# Reshaping a nanobody against a Pseudomonas ANTAR protein

The target was an ANTAR domain-containing protein from Pseudomonas.

Target sequence: MSEDSEKVLRMALKGVLGAARDLHLDLDELTEAAIRLMVREKRYDSNDVTEAAVAIEMAVDTLPPW

Starting nanobody: QVQLVESGGGLVQVGGSLRLSCVVSGSIASRHLIGWYRQAPGKRREMVADITHRGITLYAGSVKGRFTISRDNAKKTSYLQMNNVKPEDTGVYYCRLAHSDLYWGQGTQVTVSS

Predicted structure:
Amino acid sequence: MSEDSEKVLRMALKGVLGAARDLHLDLDELTEAAIRLMVREKRYDSNDVTEAAVAIEMAVDTLPPW
Amino acid sequence: QVQLVESGGGLVQVGGSLRLSCVVSGSIASRHLIGWYRQAPGKRREMVADITHRGITLYAGSVKGRFTISRDNAKKTSYLQMNNVKPEDTGVYYCRLAHSDLYWGQGTQVTVSS
Repeated sequence: MSEDSEKVLRMALKGVLGAARDLHLDLDELTEAAIRLMVREKRYDSNDVTEAAVAIEMAVDTLPPW
Repeated sequence: QVQLVESGGGLVQVGGSLRLSCVVSGSIASRHLIGWYRQAPGKRREMVADITHRGITLYAGSVKGRFTISRDNAKKTSYLQMNNVKPEDTGVYYCRLAHSDLYWGQGTQVTVSS
């Protein structure tokens, strides 16, 4: 995966999370549900799921304030 | 100014149990991941277990069914219960906290003896 592709995917992830916040979704519930879905998928490697979970949490924590 | 302090490491016999603790101090965001990693001499650091703020757990295949990660948010503490330990579990265990940045503890040594 190129560095440019990772940047674009991170941008997309933050965009979706920011929009969810704007729509008044509970980001704590949303991100926990997303992680639960990834954990449930048996074909995912545990290391990859951990990295994805970290990426989600970092994306939420770095969203711009209102 | 976030600090993580691991404790509970030591010598344990094959098949035995050991409980590690990681205490987080300083001001941190309410939502964060706490995880445990380990490093044996000459090997790269590897993921052992991770736990979300609400308690969803993830485990490396090599420890699934033997180790249990938990957390107590009120005490800002994560625990790693290590059961049925094997020689391959020997290494330095690090606590890792993730939110807007990554923070690591200094590590605690676990040595599994036969």

All structures and binding effects described here came from computational prediction, not from laboratory measurement.

## T57A, H99G and S100P

Together, T57A in CDR2 and H99G and S100P in CDR3 were predicted to strengthen binding over the starting nanobody. CDR3 gave up its hydrogen bonds to target D61, and binder position 57 stopped brushing target V39. Elsewhere, binder R54 and R96 gained salt bridges to target E32 and E51, respectively, which may have outweighed the losses. This variant became the reference.

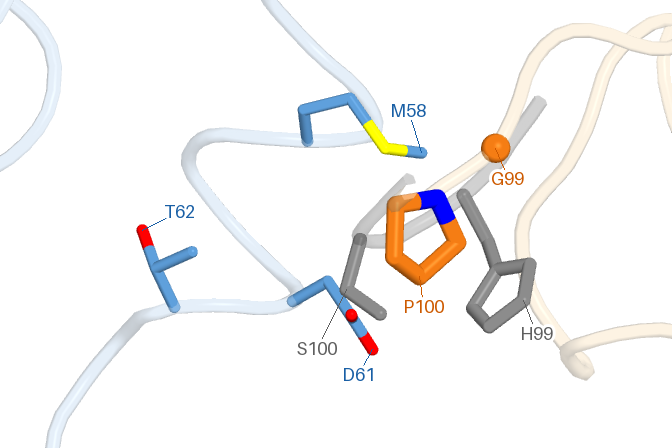
S100P and H99G near target M58, D61 and T62, with old side chains gray, new ones orange and target residues blue. Each close-up shows one of several predicted models, with close polar atoms joined by dashes; the text goes by what most predictions agree on, which may be fewer bonds.

## S30R and I56V

With S30R in CDR1 and I56V in CDR2, predicted binding was stronger. The serine had no lasting contact, whereas arginine formed a salt bridge with target D28. Valine kept isoleucine's packing against target E32, I35 and R36. The added charge pair is a plausible cause, though neither replacement was tried alone. Both were carried forward.

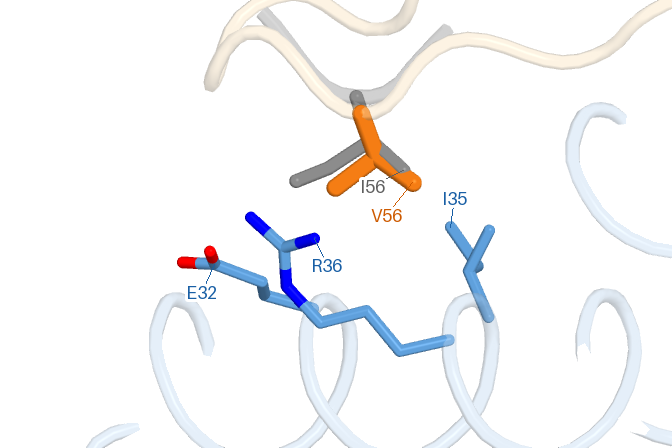
I56V beside target E32, I35 and R36.

## R31H and T52F

Combining R31H in CDR1 with T52F in CDR2 was predicted to weaken binding greatly. Binder R31 had formed salt bridges with target D28 and E57, while T52 had rested against target I35. The variant could not be placed reliably, so lost charge pairing and crowding by phenylalanine are only possible explanations. The reference stayed unchanged.

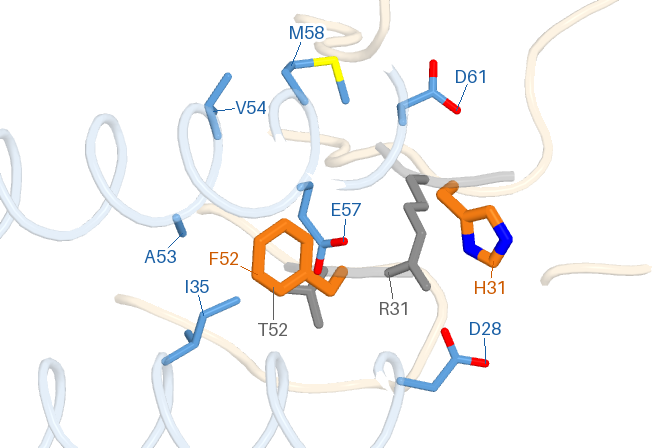
R31H and T52F laid onto the reference pose, with target residues including D28, I35 and E57.

## R31H and R54H

Pairing R31H with R54H in CDR2 made predicted binding much weaker, and neither was kept. Between them, the arginines had paired with target D28, E32 and E57. No dependable complex emerged, but histidine, shorter and mostly neutral, probably serves these acidic partners poorly.

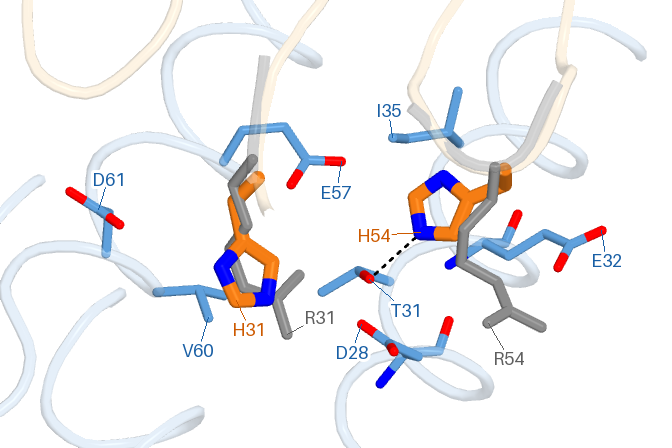
R31H and R54H near target D28, E32 and E57.

## A57M and R96Y

A57M in CDR2 with R96Y in CDR3 was predicted to weaken binding sharply. Methionine only grazed target V39, as alanine had. Tyrosine traded the salt bridge to target E51 for faint contact with target T50 and V54, making it the likelier cause. The pair was dropped.

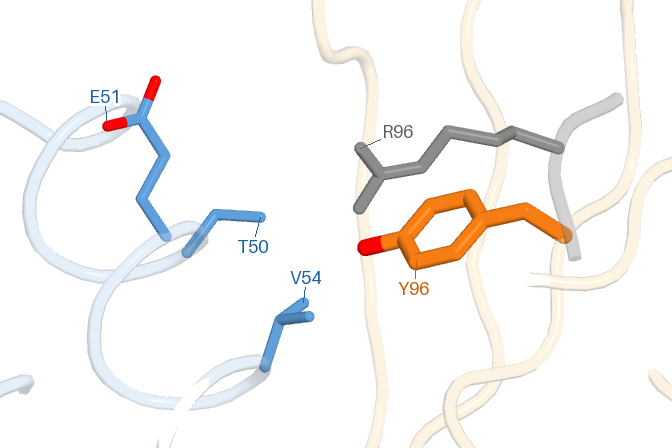
R96Y beside target T50, E51 and V54.

## R30N and Y59T

For R30N in CDR1 plus Y59T in CDR2, predicted binding was weaker, so the reference stood. Neutral asparagine lost the salt bridge to target D28. Threonine kept the hydrogen bond to target S46, which ran through the backbone, suggesting that the lost charge mattered more.

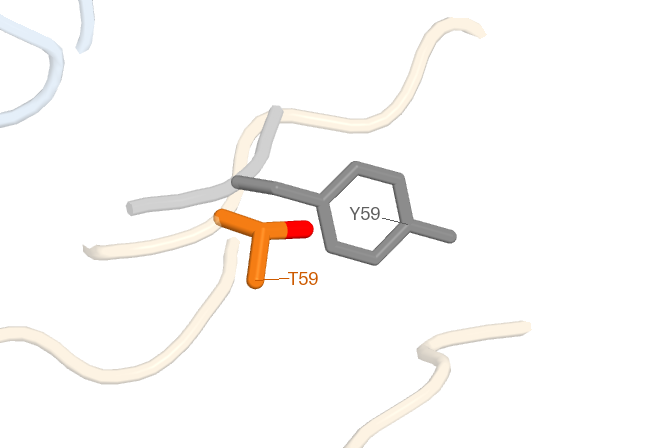
Y59T, with no target residue close enough to draw.

## G99K

On its own, G99K in CDR3 was predicted to weaken binding severely and was discarded. Glycine had lightly touched target M58, and the lysine variant had no trustworthy placement. The loop may need glycine's flexibility, or may lack room for a long side chain.

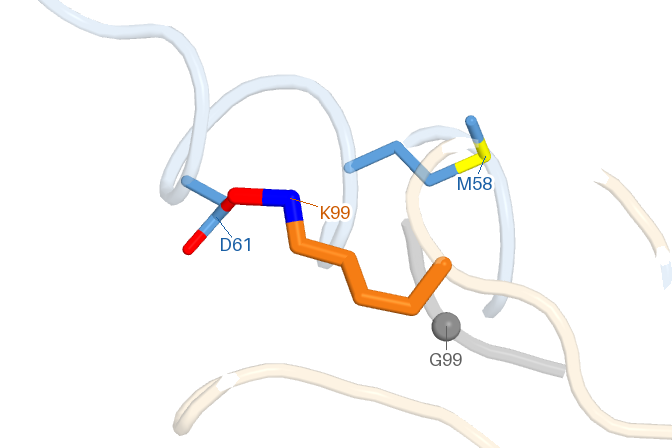
G99K near target M58 and D61.

## D50S

D50S in CDR2 left predicted binding about the same. Aspartate had only skimmed target T50, whereas serine packed against it and formed a hydrogen bond. Binder H53, however, lost its hydrogen bond to target E57, perhaps offsetting the gain. The reference kept D50.

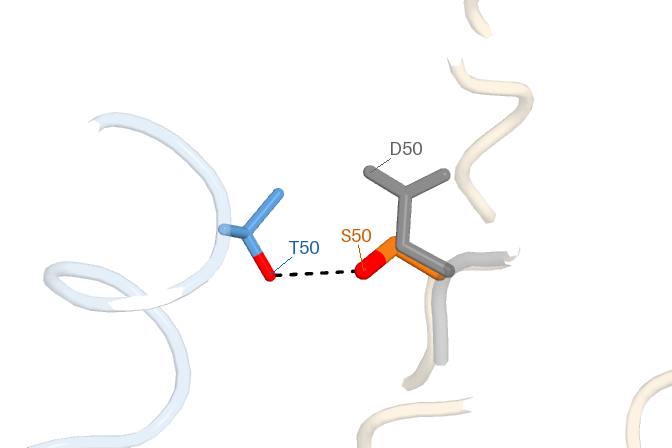
D50S beside target T50.

## L33F

The CDR1 replacement L33F was predicted to weaken binding. Phenylalanine retained leucine's packing against target A53 and V54 and also reached E57. Yet binder R31 and H53 lost contacts with that glutamate, and binder T52 came away from target I35. The bulky ring may have displaced its neighbours, and it was not kept.

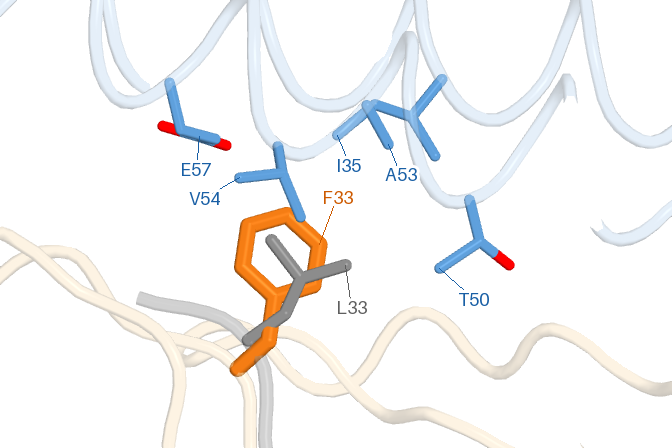
L33F among target I35, T50, A53, V54 and E57.

## D50Q

After D50Q in CDR2, predicted binding was far weaker, and the reference was retained. Aspartate's slight contact with target T50 does not explain so large an effect, and the variant's pose was too uncertain to interpret. Since serine was tolerated, glutamine may have been too long.

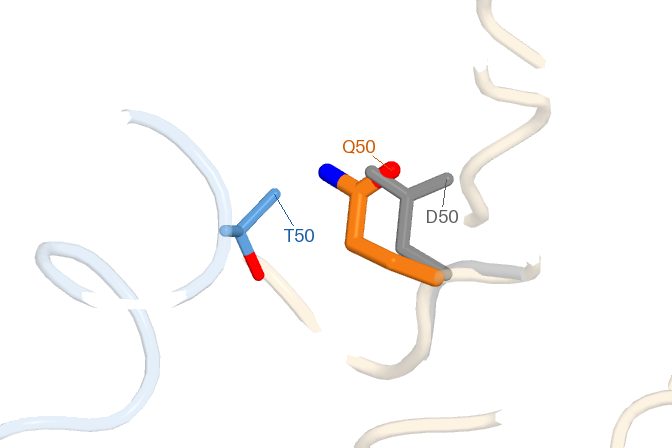
D50Q laid onto the reference pose beside target T50.

## H53N and R96Y

H53N in CDR2 and R96Y in CDR3 were jointly predicted to weaken binding. Binder position 53 exchanged its hydrogen bond to target E57 for a backbone one to target E32. Tyrosine again lost the salt bridge to target E51, and binder R54 lost its bridge to target D28. The new contacts apparently could not compensate, and both replacements were dropped.

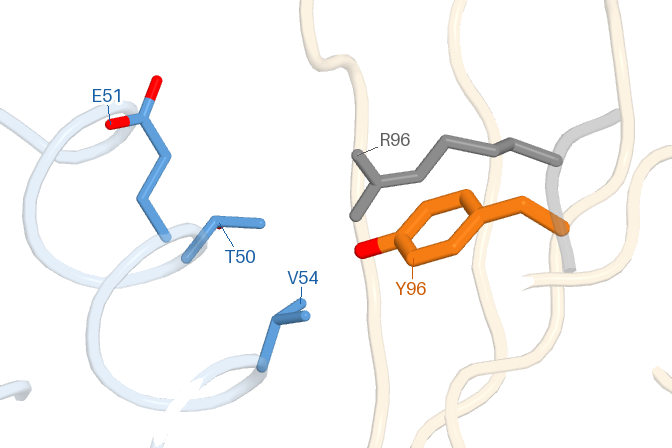
R96Y with target T50, E51 and V54.

## L33R

With L33R in CDR1, predicted binding became much weaker. Leucine had covered target A53 and V54, a nonpolar patch where burying a charge would probably be costly, though no reliable pose was available to check this. Leucine stayed.

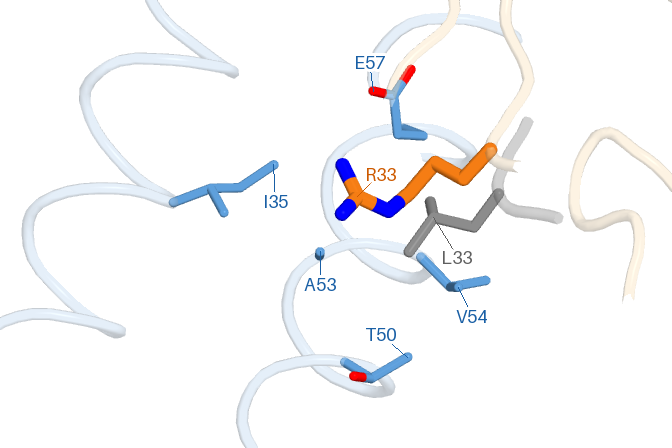
L33R near target A53, V54 and E57.

## L58I

The CDR2 replacement L58I was predicted to strengthen binding. Leucine had packed against target V39 and V49, while isoleucine sat against V49 and T50. The binder's framework residue M47 also gained packing with target N47 and T50. Branching closer to the backbone may have improved the fit to this helix, even though binder K64 came near the similarly charged target K42. This variant became the reference.

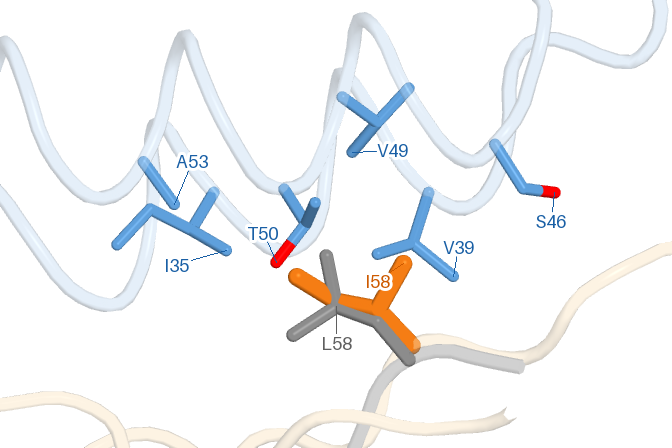
L58I among target residues including V39, V49 and T50.

## R31K

R31K in CDR1 made predicted binding far weaker and was not adopted. Lysine kept the salt bridge to target D28 but merely packed against E57, and the packing with target V60 and D61 disappeared. Positive charge alone seems insufficient here: arginine's broad, forked tip can engage separate acids more readily than lysine's compact amine.

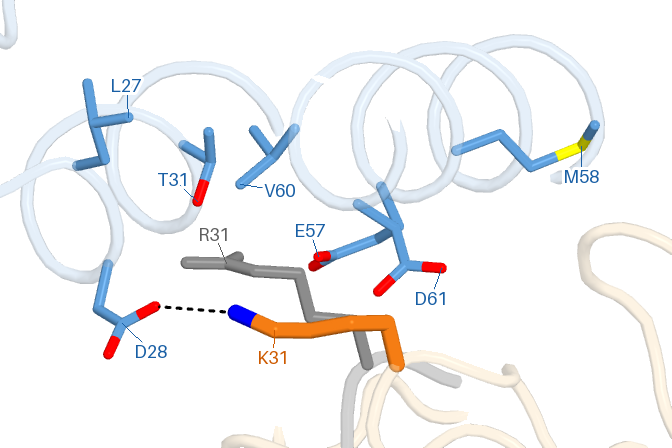
R31K near target D28, E57, V60 and D61.

## R31V

At the same position, R31V was predicted to weaken binding. Valine made no persistent target contact, giving up arginine's salt bridges and packing. Binder H32 and T52 picked up contacts with target E57 and E32, respectively, which might explain why valine cost less than lysine. Arginine remained.

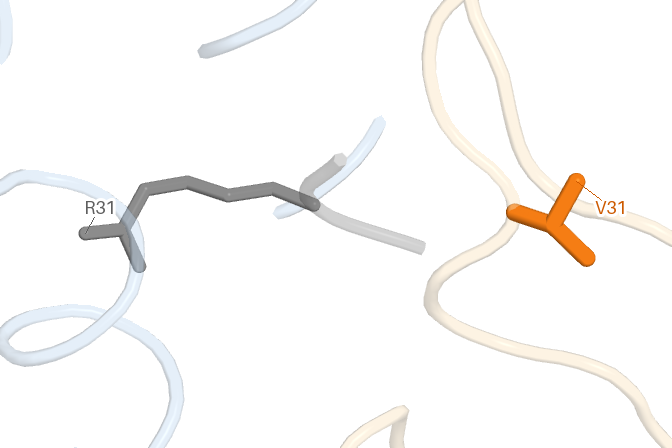
R31V, with the old binder laid onto the new pose and no target residue close enough to draw.

## R54G and A98M

When R54G in CDR2 accompanied A98M in CDR3, predicted binding was weaker. Glycine could not reproduce the salt bridges to target D28 and E32, while methionine packed against target V54 as alanine had. The missing arginine was the more likely cause, and neither replacement was retained.

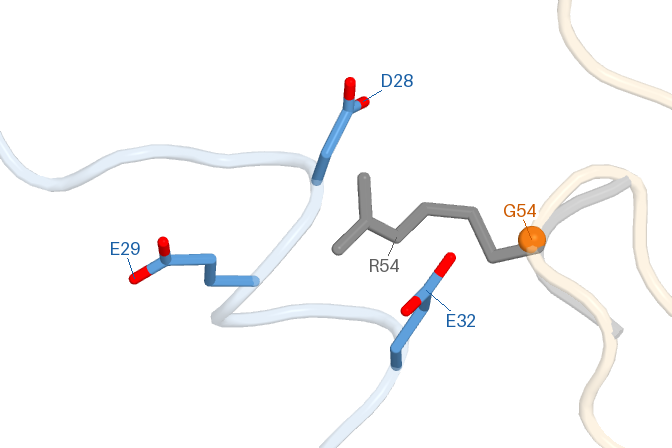
R54G beside target D28, E29 and E32.

## L33V

L33V in CDR1 produced essentially no change in predicted binding. The shorter valine lost target A53 but still packed against V54, suggesting that a somewhat smaller hydrophobic residue can suffice. The reference kept leucine.

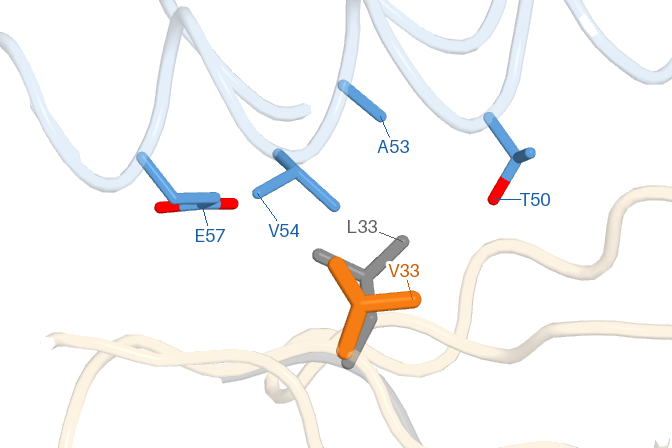
L33V near target T50, A53, V54 and E57.

## D50E and V56M

The CDR2 pair D50E and V56M was predicted to weaken binding and was set aside. In the current reference, binder D50 hydrogen-bonded to target T50, whereas glutamate only packed against it. Methionine kept valine's contacts with target E32, I35 and R36. Binder Y37, M47 and T52 also lost contacts, so the longer side chains may have disturbed the fit.

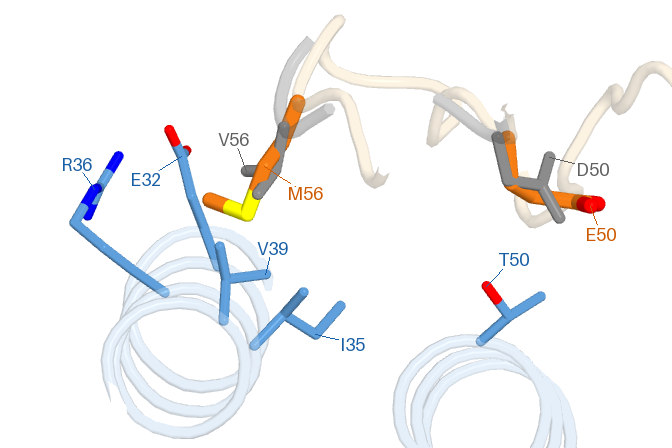
V56M and D50E with target E32, I35, R36, V39 and T50.

## L33A, D50S and R96Q

With L33A, D50S and R96Q, one in each CDR, predicted binding was much weaker. Alanine scarcely reached target V54, and glutamine lost the salt bridge to target E51. Serine still hydrogen-bonded to target T50 and had earlier been tolerated alone, which points toward the other two replacements. None was carried forward.

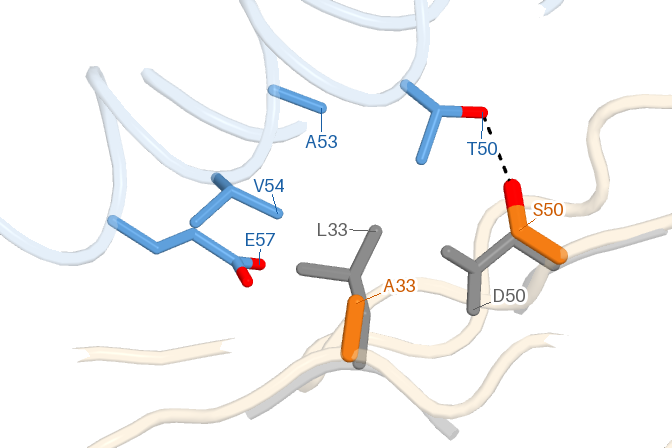
L33A and D50S near target T50, A53, V54 and E57.

## S30R, I56V, T57A, L58I, H99G and S100P together

The best design carried these six replacements. Its predicted binding was far stronger than the starting nanobody's, with moderate confidence in the modelled interface.

Final sequence: QVQLVESGGGLVQVGGSLRLSCVVSGSIARRHLIGWYRQAPGKRREMVADITHRGVAIYAGSVKGRFTISRDNAKKTSYLQMNNVKPEDTGVYYCRLAGPDLYWGQGTQVTVSS

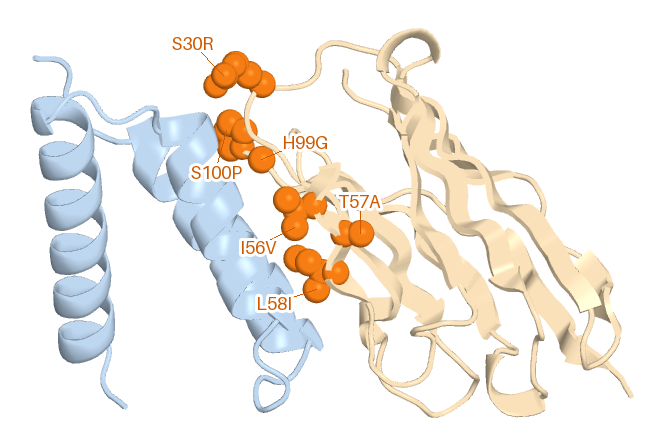
The final complex, with the target pale blue, the binder pale orange and side chains that differ from the start as orange spheres.

## What this target wants from a binder

The predictions favor arginines facing the acids on the target's helices: binder R30 at target D28, R31 spanning D28 and E57, R54 at D28 and E32, and R96 at E51. The evidence is clearest for R31, where even lysine fell far short. The others were only changed in combinations.

Around these charges, the predictions favor moderately sized hydrophobic side chains: leucine or valine at binder position 33 against target V54, isoleucine at 58 against target V49 and T50, and, less certainly, valine at 56 against target I35. They also favor a short polar residue, aspartate or serine, at binder position 50, and glycine over lysine at 99.

The changes to avoid, by these predictions, are removing those arginines, putting a ring or a positive charge at binder position 33, and lengthening position 50. A new contact should always be weighed against those its neighbours lose.